# Fitting an antibody to a toxin's strands and loops

This site poses a problem of mixed chemistry: nonpolar side chains on its strands need covering, while nearby charges need partners or water. The target is the cytotoxic translational repressor of a toxin-antitoxin stability system from Mesorhizobium ephedrae, and the binder is an antibody Fv. No affinity measurements support what follows; structures and outcomes alike are predictions.

Target: MKEIAYSKAALKALMRMPANTAALIRSKIEQYAREPETLANNVKTLAGMDGVLRLRVGDWRVVFTETGDVVAIIRVAPRGGAYE

Starting Fv: VH: EVQLVESGGGLVQPGGSLRLSCAASGFFIEFFTMHWVRQAPGKGLEWVASINVSFEKTSYADSVKGRFTISADTSKNTAYLQMNSLRAEDTAVYYCARGPGPVRRRYGKKMYWGQGTLVTVSS VL: DIQMTQSPSSLSASVGDRVTITCRASQSISNRLAWYQQKPGKAPKLLIYSASTLDSGVPSRFSGSRSGTDFTLTISSLQPEDFATYYCQQYRSAELTFGQGTKVEIK

H: and L: mark the binder's heavy and light chains, each numbered sequentially; unprefixed residues are the target's. Each step alters the parent, the best design so far.

## Step 1: H:E56->R + H:G101->L

What follows a charge reversal in CDR-H2 and added bulk in CDR-H3?

Prediction: Binding is less likely, by the model. H:E56 forms a salt bridge with K8, whereas H:G101 has no lasting contact. The variant cannot be placed reliably. Arginine facing lysine is a plausible cause, though the swaps are not separated.

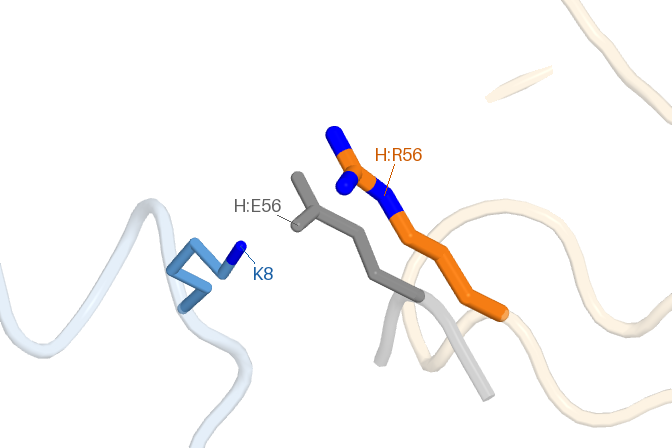
H:E56->R near K8, with the old side chain gray, the new one orange and target residues blue. The close-ups each come from a single predicted structure, whose polar contacts are dashed; only those that persist from model to model count as bonds in the text.

## Step 2: H:P102->L + H:V103->P

Does it matter where CDR-H3 carries its proline?

Prediction: The move is computed to be unfavorable. In the parent, H:P102 rests against T65 and H:V103 grazes D50, G51 and T67. No dependable pose emerges, perhaps because relocating proline's rigid ring reshapes the loop.

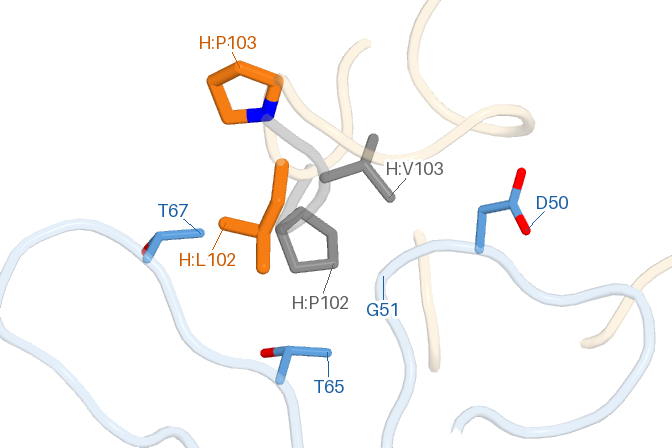
H:P102->L + H:V103->P with D50, G51, T65 and T67.

## Step 3: H:S54->A

What does removing a hydroxyl from CDR-H2 do?

Prediction: By the model, this design is more likely to bind, and it becomes the parent. Both residues lie against I74. Isoleucine's side chain offers a hydroxyl no hydrogen bond, so alanine probably suits it better.

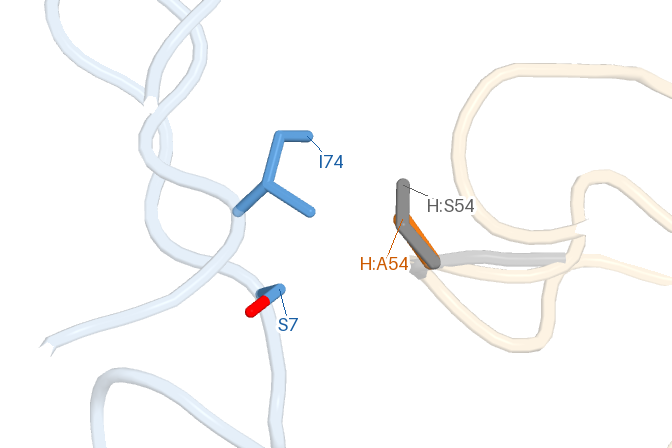
H:S54->A beside S7 and I74.

## Step 4: H:E30->D + H:K110->R

How do two charge-preserving swaps fare?

Prediction: The pair is computed to be favorable and is kept. In CDR-H1, H:D30 retains glutamate's salt bridge to R75 and hydrogen bond to Y83, but leans on Y83 instead of I74 and R75. H:110, in CDR-H3, makes no persistent contact either way. The shorter acid may fit better, but it is not tested alone.

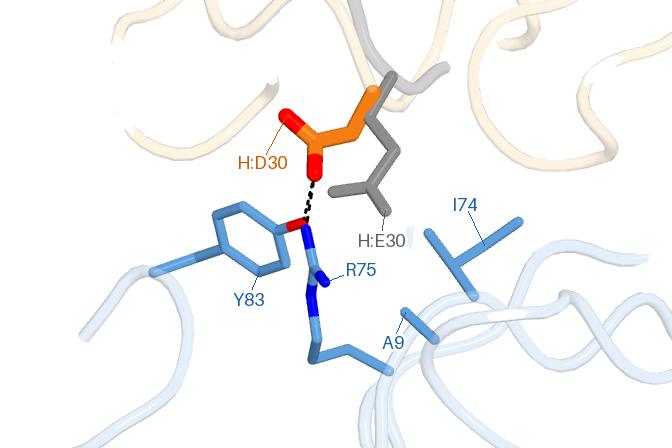
H:E30->D among A9, I74, R75 and Y83.

## Step 5: H:F28->D + H:E56->D

What if aspartate replaces both a CDR-H1 ring and a CDR-H2 glutamate?

Prediction: The model makes binding less likely. H:D56 keeps the K8 bridge. H:D28 gains a bridge to R75 but gives up phenylalanine's contacts with M49 and Y83, and H:D30 loses Y83 too. The new charge pair apparently cannot repay those losses.

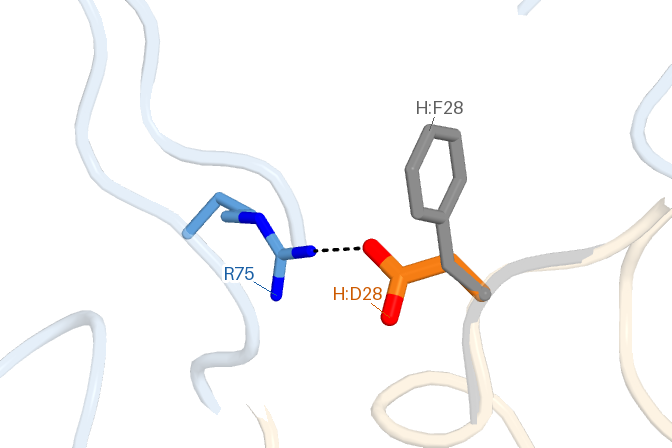
H:F28->D near R75, with the old binder laid onto the new pose.

## Step 6: H:F28->L + H:P102->E

How does the interface take leucine in CDR-H1 and an acid in CDR-H3?

Prediction: The combination is computed to be strongly unfavorable. The parent's phenylalanine covers M49 and Y83, and its proline meets T65; the variant has no trustworthy pose. Either swap could be responsible.

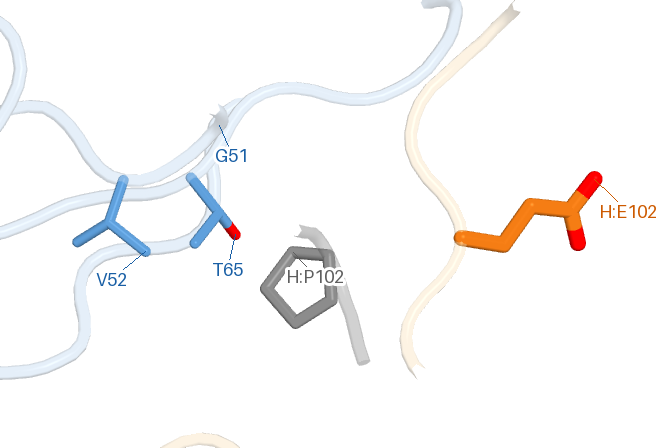
H:P102->E near G51, V52 and T65, with the variant laid onto the parent's pose.

## Step 7: H:F28->L

What does that leucine do alone?

Prediction: Binding is again far less likely, by the model, with no reliable placement. This swap could therefore account for step 6. Being nonpolar is evidently not enough beside M49 and Y83; shape probably matters.

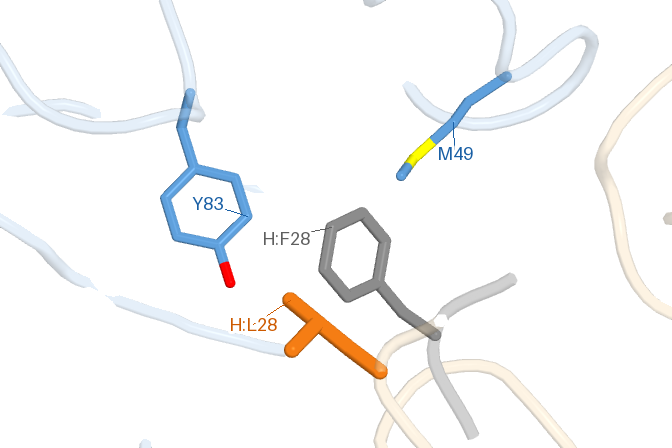
H:F28->L beside M49 and Y83.

## Step 8: H:F28->P + H:R104->G

What about proline there, with glycine in CDR-H3?

Prediction: These swaps are computed to be favorable and carry forward. H:P28 keeps M49 but releases Y83. H:G104 skims E66 and T67, where arginine skimmed D50 and E66.

The pose shifts: H:F32 reaches M49 and V52, and H:F31 adds R75. H:D30 loses Y83, and H:E56 no longer nestles against K8, though their bridge survives. Improved aromatic packing may explain the gain, but neither swap can claim it alone.

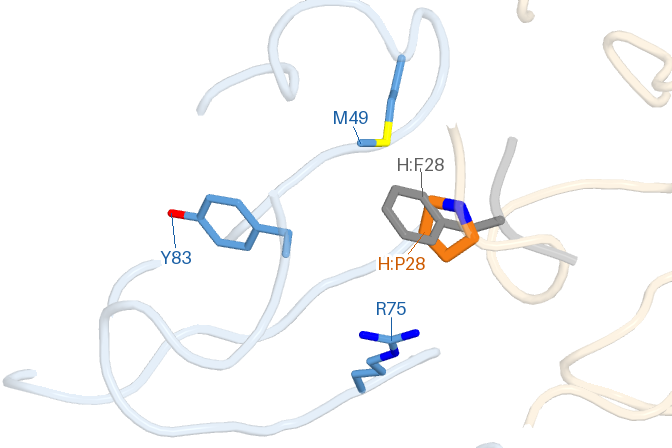
H:F28->P with M49, R75 and Y83.

## Step 9: H:V103->P + H:R105->S

What happens when CDR-H3 gains a proline and sheds an arginine?

Prediction: The result is more likely to bind, by the model, and becomes the parent. H:R105's salt bridge to E66 and hydrogen bond to Y32 disappear, leaving serine only brushing E66 and T67. The slight contacts of H:103 narrow to T67. Meanwhile, H:K109 gains a backbone hydrogen bond to D50. A better loop shape may outweigh the lost bridge.

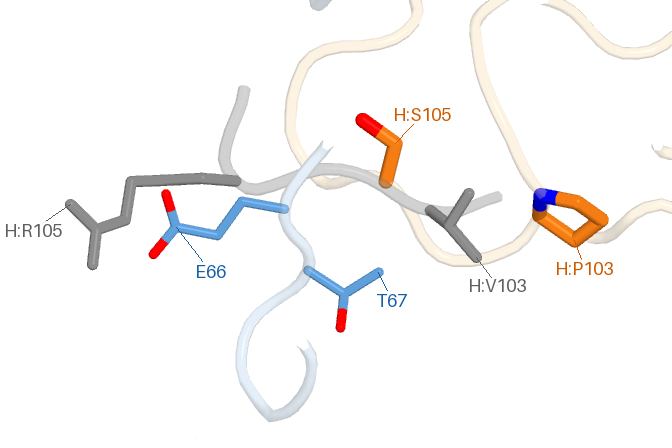
H:V103->P + H:R105->S near E66 and T67, with the old binder laid onto the new pose.

## Step 10: H:F31->W + H:R106->W

How does tryptophan fare in both CDR-H1 and CDR-H3?

Prediction: The computed effect is highly unfavorable. H:F31 sits among M49, V52, V63, I74, R75 and Y83; tryptophan adds L46 but loses R75. H:W106 removes a positive charge near K2 without finding a stable contact. The larger ring at H:31 may fit poorly, though the contacts do not explain so large a drop.

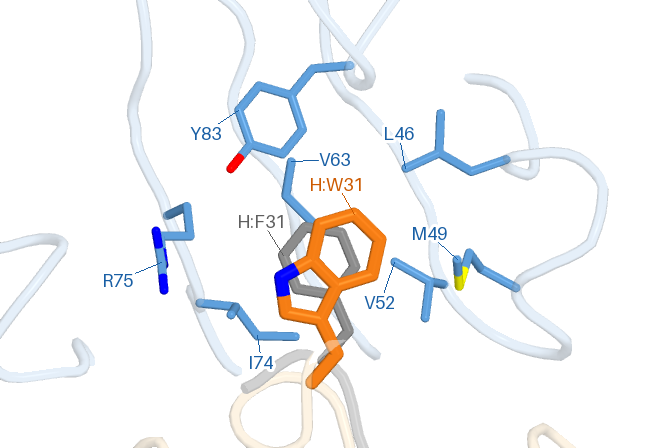
H:F31->W among L46, M49, V52, V63, I74, R75 and Y83.

## Step 11: H:F31->L + H:R106->K

And leucine and lysine at those positions?

Prediction: The model finds binding much less likely and settles on no convincing pose. Lysine preserves the charge that lay near K2, while leucine removes the ring filling the nonpolar patch, making it the likelier cause.

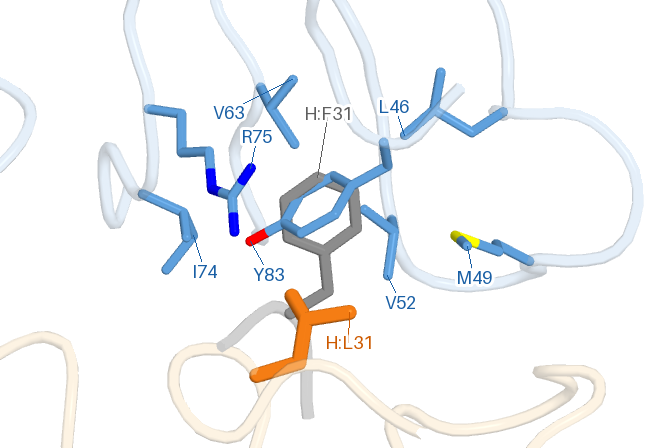
H:F31->L with M49, V52, V63, I74 and Y83.

## Step 12: H:D30->E + H:G104->R

What does restoring two starting residues do?

Prediction: The reversal is computed to be very unfavorable. The parent's H:D30 bridges to R75 and H:G104 just reaches T67; the variant's placement is uncertain. The shifted pose may not accommodate one or both longer side chains.

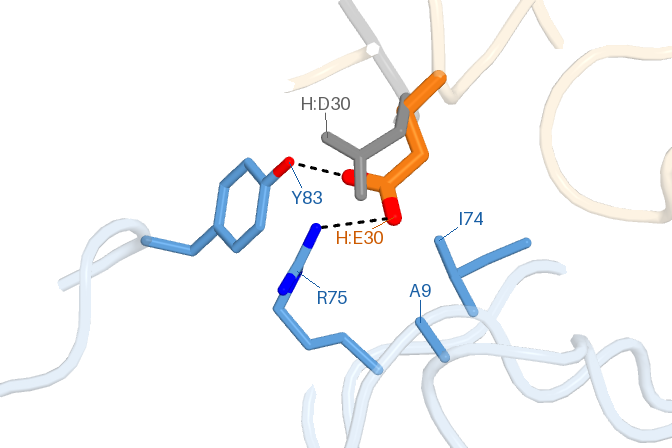
H:D30->E near I74, R75 and Y83.

## Step 13: H:F31->L

What is the effect of this leucine with H:R106 intact?

Prediction: Alone, it leaves the design far less likely to bind, by the model, and without a credible pose. Leucine probably cannot span the patch from M49 to I74 as a flat phenyl ring does.

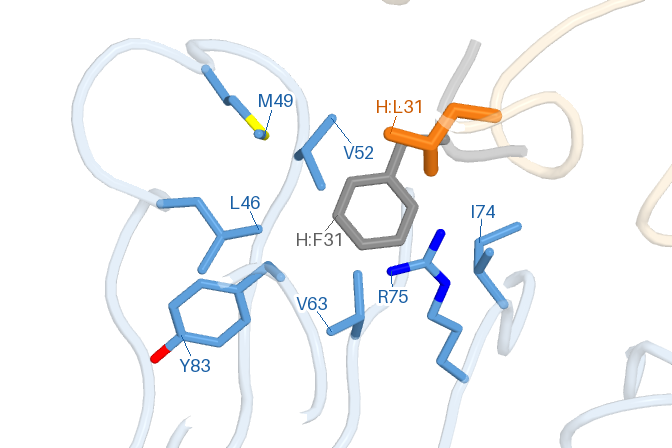
H:F31->L amid M49, V52, V63, I74, R75 and Y83.

## Step 14: H:P28->S + H:Y107->F

What if CDR-H1 gains a hydroxyl and CDR-H3 loses one?

Prediction: Together they are computed to be sharply unfavorable, yielding no dependable pose. In the parent, H:P28 contacts M49 and H:Y107 lies over G51. Serine may loosen CDR-H1, or tyrosine's hydroxyl may matter; this step cannot distinguish the two.

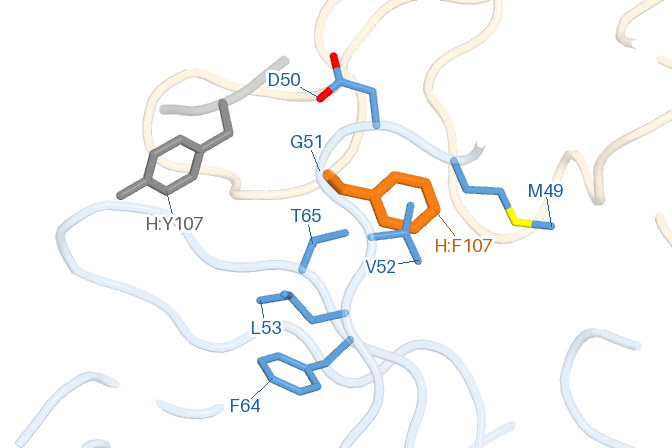
H:Y107->F near D50, G51 and V52, with the variant laid onto the parent's pose.

## Step 15: H:G101->L + L:D55->Q

Do two positions without lasting target contacts matter?

Prediction: The modelled likelihood of binding is about unchanged, so the parent stays. H:L101 grazes G51 and T65, and L:55, in CDR-L2, still has no steady partner. This tolerance points toward H:E56->R as the trouble in step 1, although the parent differs.

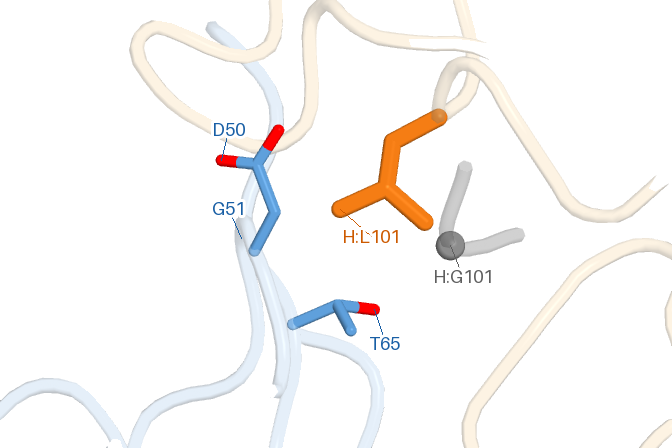
H:G101->L near D50, G51 and T65.

## Step 16: H:P102->F + H:K109->D

What comes of a ring and a charge reversal in CDR-H3?

Prediction: The pair is computed to be roughly neutral and is not kept. H:F102 extends proline's T65 contact to T67, V70 and A72. H:D109 loses the backbone hydrogen bond and only brushes D50. A gain and a loss may cancel.

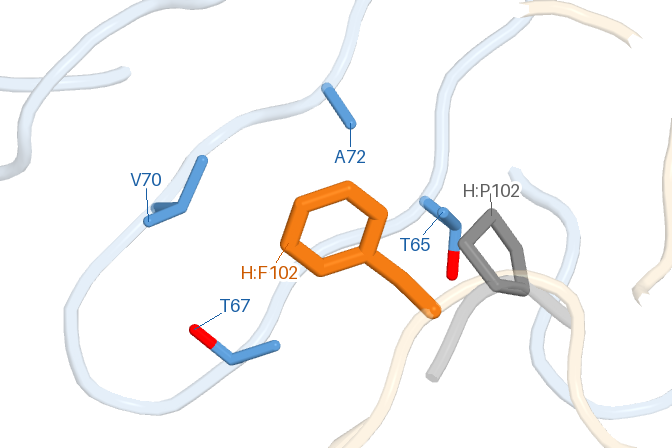
H:P102->F with T65, T67, V70 and A72.

## What this target wants

The best design comes from step 9 and carries H:F28->P + H:E30->D + H:S54->A + H:V103->P + H:R104->G + H:R105->S + H:K110->R. By the model, it is far more likely to bind than the start, and its interface is predicted with confidence.

Final Fv: VH: EVQLVESGGGLVQPGGSLRLSCAASGFPIDFFTMHWVRQAPGKGLEWVASINVAFEKTSYADSVKGRFTISADTSKNTAYLQMNSLRAEDTAVYYCARGPGPPGSRYGKRMYWGQGTLVTVSS VL: DIQMTQSPSSLSASVGDRVTITCRASQSISNRLAWYQQKPGKAPKLLIYSASTLDSGVPSRFSGSRSGTDFTLTISSLQPEDFATYYCQQYRSAELTFGQGTKVEIK

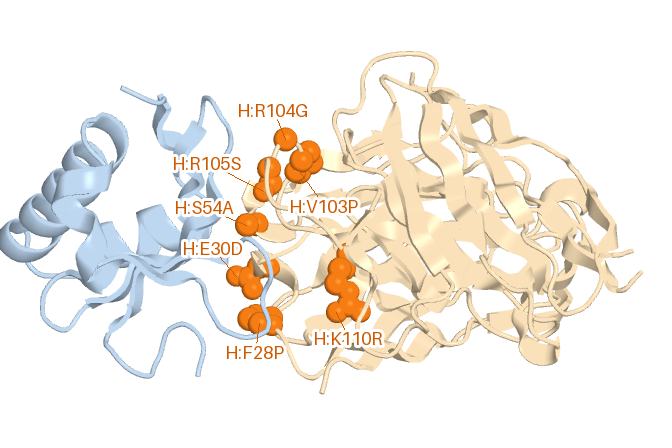
The final complex, with the target pale blue, the binder pale orange and side chains that differ from the start as orange spheres.

The predictions favor a heavy-chain interface centered on phenylalanine at H:31, covering V52, V63, I74 and their neighbors. H:P28 and H:F32 meet M49, and small, nonpolar H:A54 suits I74. H:F55, never varied, lies along A5, Y6, S7 and A72. Acids answer the flanking bases: H:D30 for R75 and H:E56 for K8.

In CDR-H3, the favored design pairs prolines at H:102 and H:103 with small residues at H:104 and H:105, while H:Y107 covers G51 and H:K109 makes a backbone hydrogen bond to D50.

The clearest things to avoid are leucine at H:31 or H:28, each computed to be strongly unfavorable alone. Paired swaps also caution against tryptophan at H:31, aspartate or serine at H:28, and a positive charge facing K8.